The target is a DUF2188 domain-containing protein.

Target sequence: MANGKSWLKALLEIIKVIFESSRSNTTPSTWHQHVVPYEGDWAVRREGNKRITSKHRKQSTAIIKAKRLAKKHKADVIIHREDGTIRERIACD

Starting binder sequence: DEEIFNGVVEVLRQYFDEVVIRYPEGPKEGVALTLKRGKRVYPALFYFDKKKDVYILDIYRNLIEFVRITFKKDKNGNIYFYVKVYRYPNQ

Predicted complex (target, then binder):
């Protein structure tokens, strides 16, 4: 392995800059669906939308809705835990 | 790729206060990470894109922004990466 440390130092510096910057690129719309905690319940939200698509008392119901929406466009479902972390990503071919 | 992933984790732990790693429970999933700095928690996913033959680290800054870092290892073992920050259009 030649010089693995150089790419690590470069990566660290870029992470520092990026997480201190507001600059971003606009990305094309997607049909990926997120299942997220929302006001004590669960919400289905299309990735890139600020507003939720639907609210559900149970995560299981939200997941079913998200899968249905994602399958129409062969998109993924990203399921979050109650603390907001990603639990699972399901590909809908 | 273990070398890329281990390097990524090493770097993330230098910048973020906490890095929690969750390995996939099924064959289709990437490695989930939780990155914490101060009061902020950033969900992230490290995975392989078969179509482009690259490894990808996506870090979600918020509901509409994510950082994508793309890694490729050439035949000689050299590691290259590039970074883009994406913001979805307001809908």
């Amino acid at each position: 392995m030649a010089n693995g440390k150089s790419w690590l130092k470069a990566l660290l510096e870029i992470i520092k800059v990026i997480f201190e910057s507001s600059r971003s690129n606009t990305t094309p719309s997607t049909w990926h669906q997120h299942v997220v905690p929302y006001e004590g319940d669960w919400a289905v939200r299309r990735e890139g939308n600020k507003r939720i698509t639907s609210k559900h008392r149970k995560q299981s119901t939200a997941i079913i809705k998200a899968k249905r929406l994602a399958k129409k466009h062969k998109a993924d479902v990203i399921i979050h835990r109650e603390d907001g972390t990603i639990r699972e990503r399901i590909a809908c071919d | 790729d273990e070398e890329i992933f281990n390097g990524v984790v090493e770097v993330l732990r230098q910048y973020f206060d906490e890095v929690v790693i969750r390995y996939p429970e099924g064959p289709k999933e990437g490695v989930a990470l939780t990155l914490k700095r101060g009061k902020r928690v950033y969900p992230a996913l490290f995975y392989f894109d078969k179509k482009k033959d690259v490894y990808i680290l996506d870090i979600y800054r918020n509901l509409i922004e994510f950082v994508r870092i793309t890694f490729k290892k050439d035949k000689n073992g050299n590691i290259y990466f590039y970074v883009k920050v994406y913001r979805y259009p307001n809908q």

All structures and binding changes described here come from computational prediction, not from laboratory measurement.

Round 1 combines I64N, V83I and K84H, and predicted binding is essentially unchanged. Binder position 64, in strand 5, rests against target Gly48 as either isoleucine or asparagine. In strand 6, the larger Ile83 keeps its contact with target Ile14 and also reaches Ile18, while position 84 has no steady partner before or after. The added hydrophobic contact brings no net benefit in this combination, and the starting design remains the incumbent.

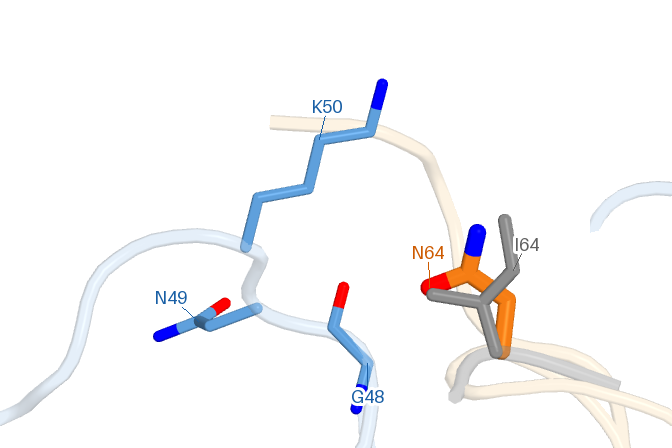
I64N beside target Gly48, Asn49 and Lys50, with the old side chain in gray, the new one in orange and the target's residues in blue. The close-ups each come from a single predicted structure, whose polar contacts are dashed; a bond that most other predictions lack is treated as absent in the text.

Round 2 tries R22K in the binder's first strand, with no real change in predicted binding. Arg22 lies against target Arg81, a pairing of like charges, whereas the lysine forms a salt bridge with target Asp83. The exchange looks attractive on paper, but it is not enough to displace the incumbent.

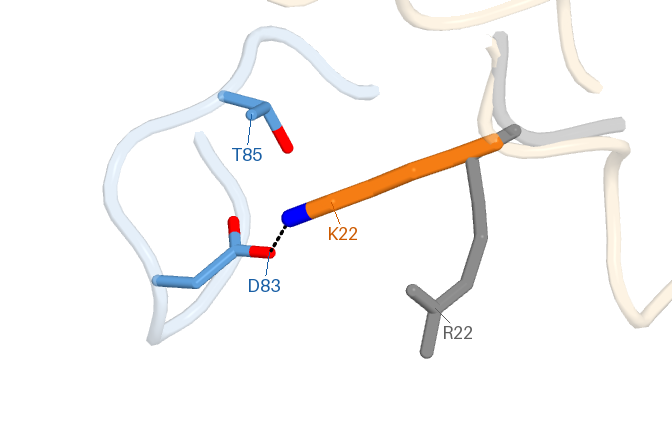
R22K near target Asp83 and Thr85, with the old binder laid onto the new pose.

With R87Y in round 3, predicted binding stays about level. Arg87, in the binder's C-terminal loop, makes backbone hydrogen bonds to target Asn25 and Thr27. The tyrosine instead leans on target Arg23, the pose shifts, and binder Tyr86 and Tyr88 both lose touch with target Thr27. Gains and losses may cancel, and the substitution is not kept.

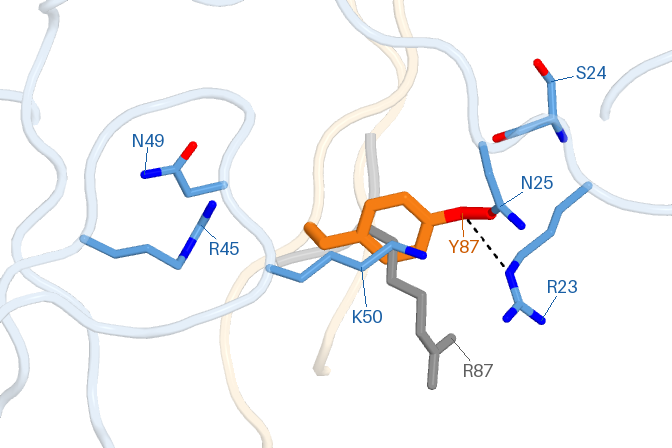
R87Y with target Arg23, Ser24 and Asn25, the old binder overlaid on the new pose.

Round 4 makes P89Q in the same binder loop and leaves predicted binding much as it was. Glutamine contacts target Thr26 just as proline does, suggesting that this contact does not need a rigid ring. The incumbent stands.

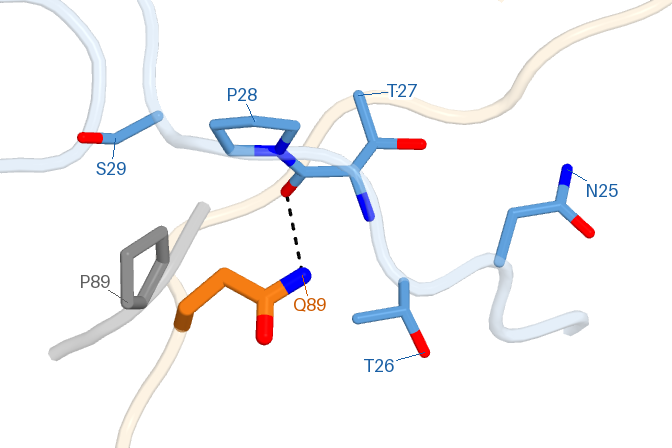
P89Q beside the target stretch from Asn25 to Ser29.

In round 5, R22F has no appreciable effect on predicted binding. Phenylalanine removes the like-charge pairing with target Arg81 but finds no steady partner of its own. The pose shifts, adding a salt bridge from binder Arg37 to target Glu20 and removing the contact between binder Tyr60 and target His34. Position 22 seems to matter little in this design, and arginine stays.

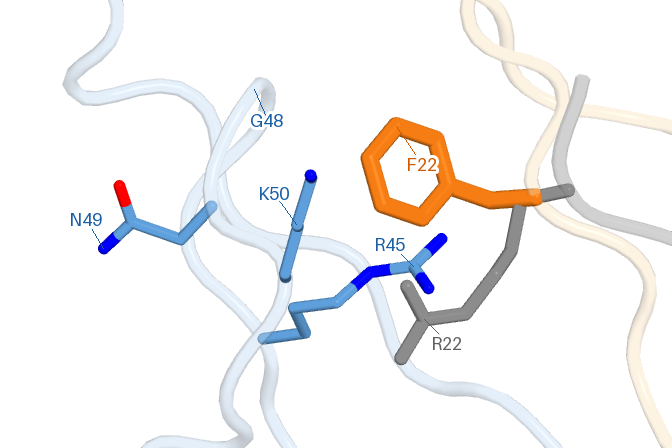
R22F with target Arg45, Gly48, Asn49 and Lys50, the old binder laid onto the new pose.

Round 6 introduces E65D in binder strand 5, and predicted binding is effectively the same. Glu65 only grazes target Ser24, and the shorter aspartate has no steady contact at all. Neither acid appears to contribute much, so the incumbent is retained.

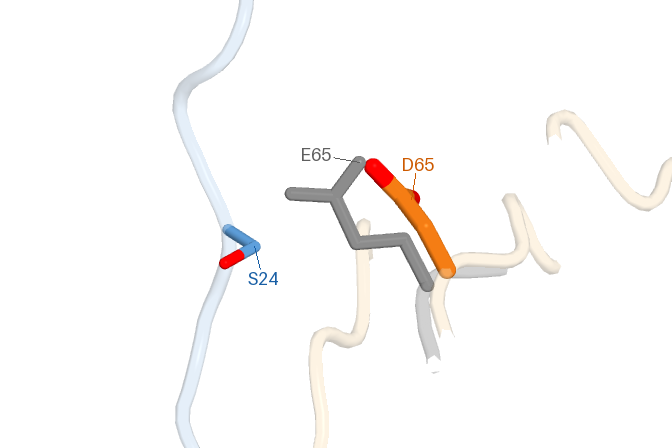
E65D near target Ser24.

Predicted binding is also about unchanged by Y86D in round 7. The ring of binder Tyr86 lies against target Thr27, while the small, charged aspartate merely brushes Thr26 and Thr27. This loop contact seems dispensable, though removing it gains nothing and the substitution is dropped.

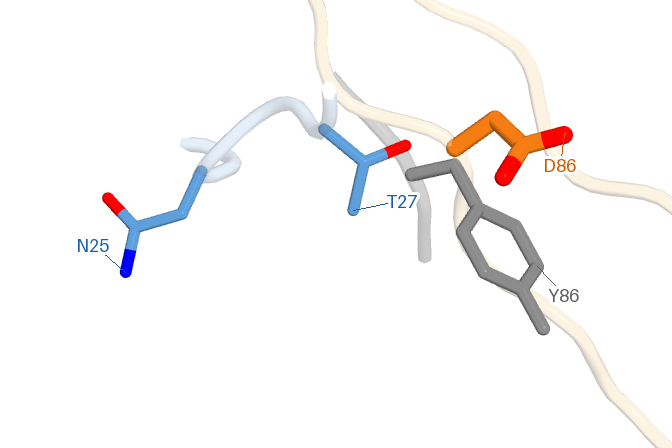
Y86D near target Asn25 and Thr27.

Round 8 brings together V11I, V41E and F81W, and predicted binding is reduced. In the incumbent, Val11 on the binder's first helix meets target Leu8, Leu11 and Leu12, and binder Phe81 in strand 6 fits against target Trp7, Ala10, Leu11 and Ile14. Binder Val41, in strand 3, has no steady target contact. The variant cannot be placed on the target with confidence, so its contacts are unknown. Two larger side chains may crowd the target helix, or the new charge may disturb the binder's sheet, but the three cannot be separated. All are discarded.

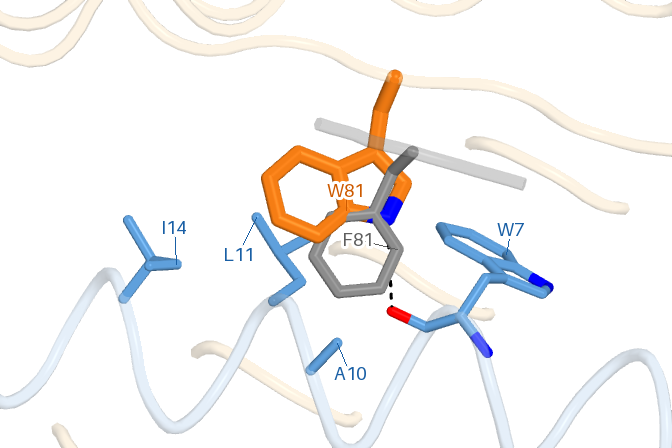
F81W with target Trp7, Ala10, Leu11 and Ile14.

For L45K, L63I and V85E in round 9, predicted binding shows little change. Binder position 45 gives up a faint touch on target Arg89, loop position 63 leaves target Arg45, and Glu85 only skims target Ile18, where valine sits against both Ile18 and Ser24. The pose shifts, and binder Asn62 gains a hydrogen bond to target Ser24. The contacts do not readily explain why the losses cost so little. None of the three is kept.

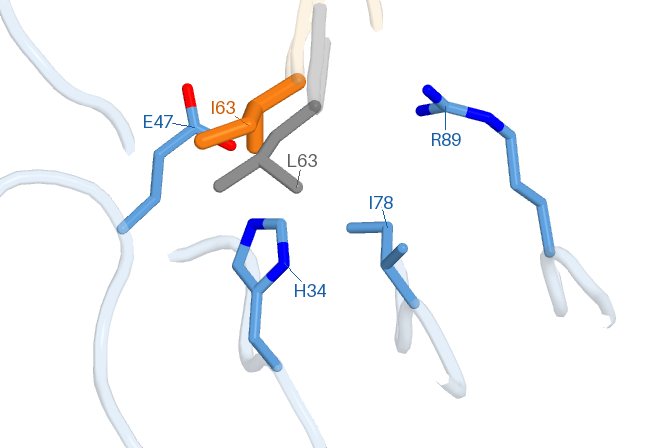
L63I with target His34, Glu47, Ile78 and Arg89, the old binder overlaid on the new pose.

Round 10 tests E65H, and predicted binding is greatly improved. Where the glutamate hardly reaches target Ser24, His65 hydrogen bonds to target Arg89 and makes a backbone hydrogen bond with target Glu47. The binder settles into a different pose, in which its Gly30 pairs backbone to backbone with target Arg87 and its Leu45 meets target Glu88. Binder Arg61 loses its contacts with target Phe19 and Ser21.

Histidine can donate or accept hydrogen bonds and is usually uncharged. It may therefore fit between an acidic and a basic target residue better than glutamate or aspartate, either of which would repel Glu47. Much of the gain could also come from the wider repositioning. The E65H design becomes the incumbent.

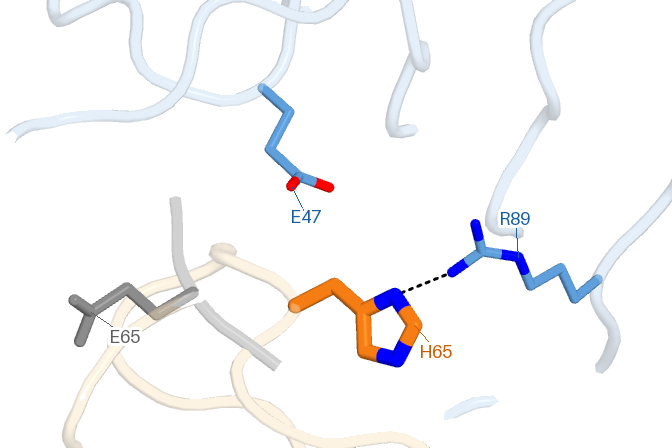
E65H with target Glu47 and Arg89, the old binder laid onto the new pose.

Round 11 applies R22K to this incumbent, and predicted binding holds steady. Binder Arg22 now forms a salt bridge with target Asp83 while still lying beside target Arg81, and lysine reproduces both interactions. The two basic side chains appear interchangeable, and arginine is retained.

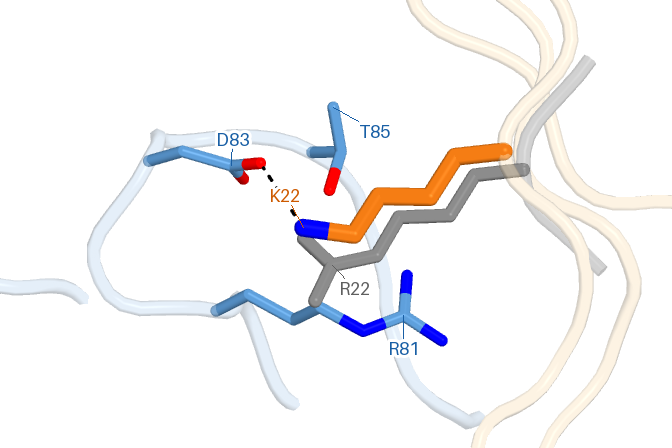
R22K with target Arg81, Asp83 and Thr85.

Round 12 groups E3L, N78Y and N90T, leaving predicted binding nearly unchanged. Binder position 3 only brushes target Trp7 in either form, and the new Tyr78 scarcely reaches target Asn3. In the binder's C-terminal loop, Asn90 hydrogen bonds to the backbone of target Phe19, whereas threonine just grazes Ser24. These positions seem peripheral, and the incumbent stays.

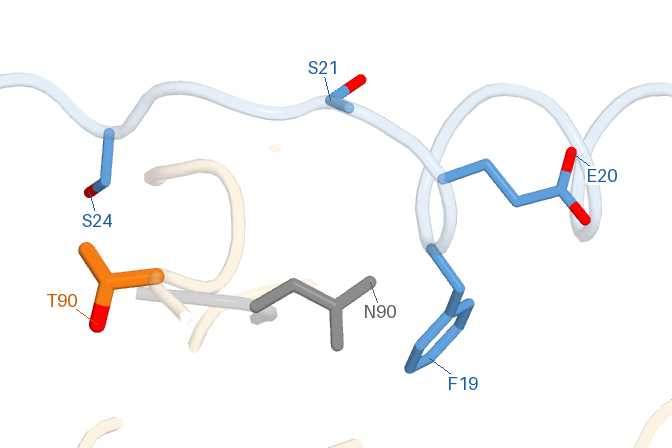
N90T near target Phe19, Glu20, Ser21 and Ser24.

In round 13, R22E, E29K and R87S together leave predicted binding sharply reduced. Binder position 22 trades its salt bridge with target Asp83 for a like-charge encounter with that residue. Binder Glu29 forms a salt bridge with target Arg81, but Lys29 loses it and sits near the positive target Arg87. The backbone pairing of neighboring binder Gly30 also disappears. At binder position 87, serine keeps only faint contact with the target loop, where arginine lies along Asn25, Thr27 and Pro28. The two charge reversals are plausible causes, although no substitution is isolated, and the set is rejected.

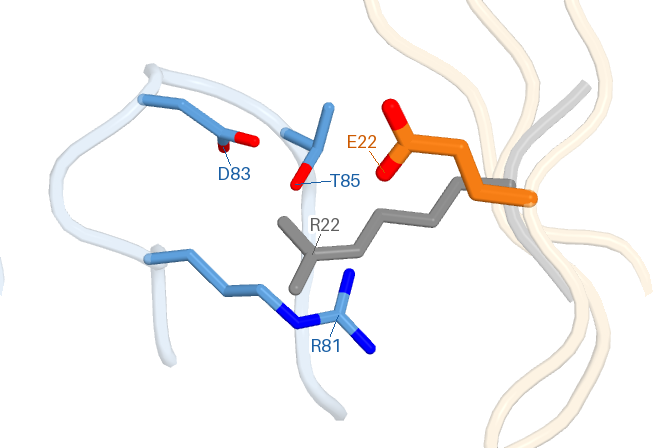
R22E with target Arg81, Asp83 and Thr85.

Round 14 returns to R87Y, now alongside His65, and predicted binding is improved. The tyrosine rests on target Thr27 and Pro28, giving up the arginine's contact with Asn25. Binder Ile64 also gains contacts with target Thr27, Glu47 and Gly48. Aromatic rings often pack well against proline, which may explain the benefit. The same substitution is neutral in round 3, where it faces target Arg23, so its value appears to depend on the pose. Tyr87 joins His65 in the incumbent.

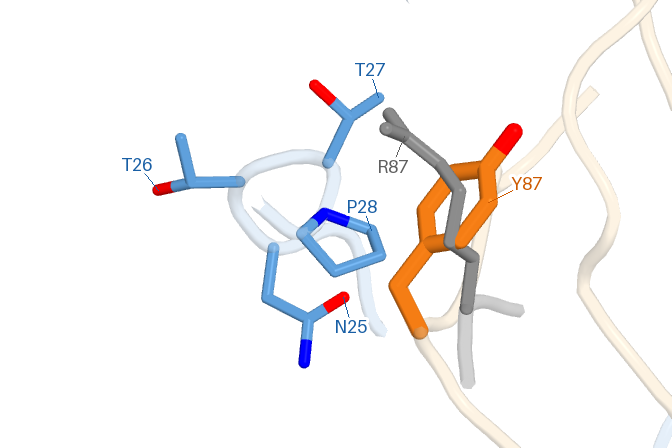
R87Y beside target Asn25, Thr26, Thr27 and Pro28.

Round 15 combines K28G, F66L and Y88W, and the result is improved predicted binding. Binder loop position 28 is only lightly in touch with target Glu88 before and after. In strand 5, Leu66 gives up the phenylalanine's contacts with target Ile18 and Phe19. Trp88 keeps the tyrosine's contacts with target Ser21 and Arg23 and a backbone hydrogen bond to Asn25, and it extends to Ile18. The larger ring may take over hydrophobic surface vacated by the smaller residue at 66, but this round cannot assign the credit. All three are carried forward.

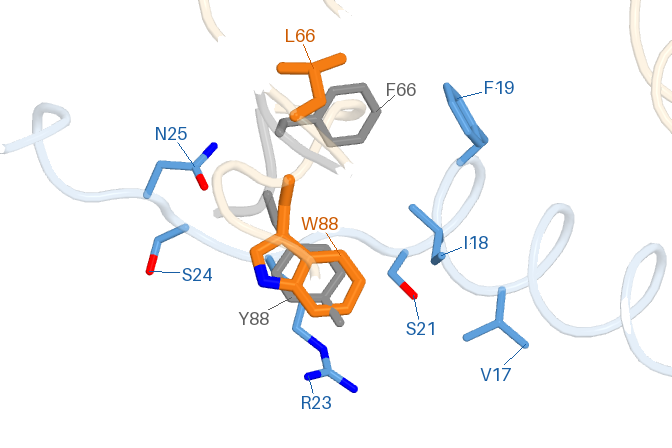
Y88W and F66L with target Ile18, Phe19, Ser21, Arg23 and Asn25.

With E10R, D58N and H65P in round 16, predicted binding is strongly reduced. Arg10 brings a positive charge on the binder's first helix close to target Lys5, which the glutamate only brushes. In binder strand 4, neutral Asn58 loses the aspartate's salt bridge to target Arg89. Pro65 contacts target Pro28 and Glu47 but makes neither of the histidine's hydrogen bonds, and proline, lacking a backbone NH, tends to disrupt strands. Binder Glu29 and Gly30 also lose their links to target Arg81 and Arg87. Removing two polar partners of target Arg89 at once is a likely contributor, though each substitution's share is unknown. The incumbent is kept.

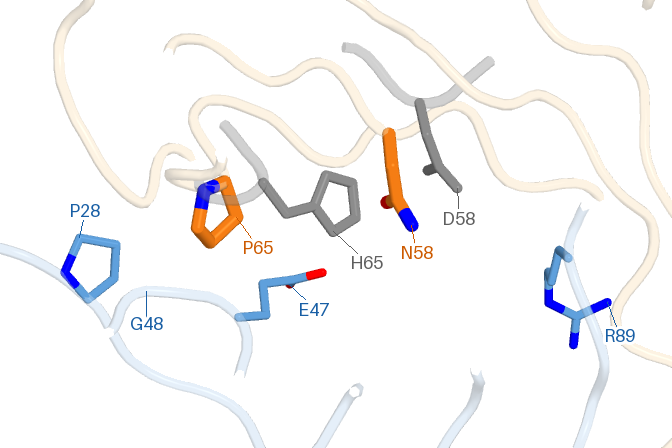
H65P and D58N with target Pro28, Glu47, Gly48 and Arg89.

Round 17 makes D58E alone, and predicted binding is reduced. Glutamate preserves the salt bridge to target Arg89 and also packs against that residue, but binder Tyr47 loses its own contact with it. The extra methylene may push the arginine out of a favorable arrangement, so the correct charge is apparently not sufficient. Asp58 stays.

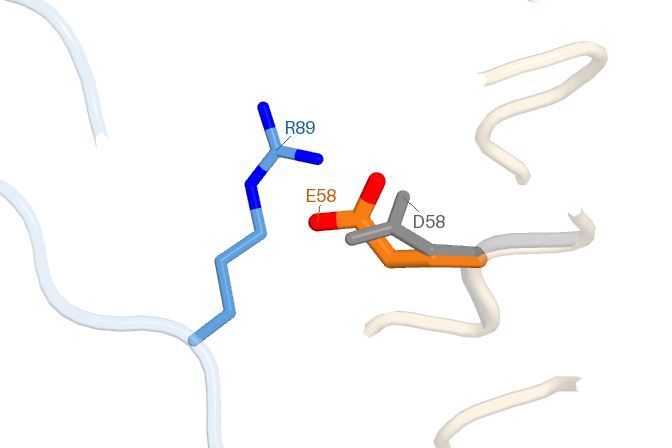
D58E with target Arg89.

The best design is the incumbent from round 15. It carries K28G, E65H, F66L, R87Y and Y88W, and its predicted binding is greatly improved over the start.

Final binder sequence: DEEIFNGVVEVLRQYFDEVVIRYPEGPGEGVALTLKRGKRVYPALFYFDKKKDVYILDIYRNLIHLVRITFKKDKNGNIYFYVKVYYWPNQ

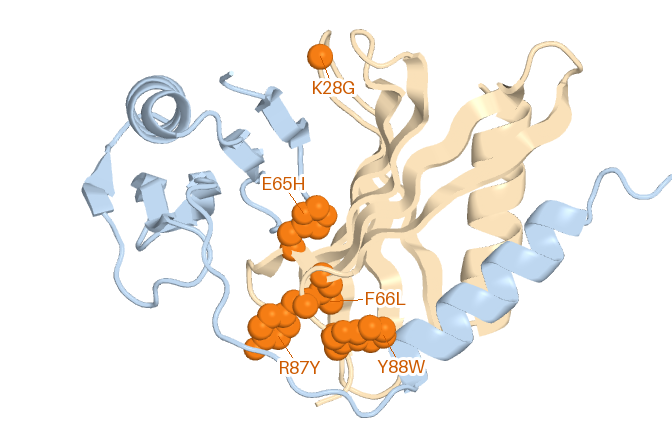
The whole final complex, with the target in pale blue, the binder in pale orange and the side chains that differ from the start as orange spheres.

The predictions favor a binder that covers the target helix from Trp7 to Phe19 with hydrophobic side chains. Binder Val11, Tyr15, Phe16, Ile69, Phe71, Phe81 and Val83 supply much of this surface, while Tyr15 and Arg37 give target Glu20 polar partners. Enlarging positions 11 and 81 calls for caution, although it is tested only together with V41E.

Around target Arg89, the predictions favor histidine at binder position 65, the clearest single gain, and the short aspartate at 58, with Tyr47 and Tyr60 also meeting the arginine. Nearby, they favor an acid at binder position 29 for target Arg81, arginine or lysine at 22 for target Asp83, and backbone pairing between binder Gly30 and target Arg87. Along the target loop from Ser21 to Pro28, they favor aromatic residues: tyrosine at binder position 87 once His65 is present, and tryptophan at 88 in company with Leu66 and Gly28.

The predictions argue against lengthening binder Asp58, against combinations that strip target Arg89 of its polar partners, and against combinations that turn the salt bridges at binder positions 22 and 29 into like-charge pairs.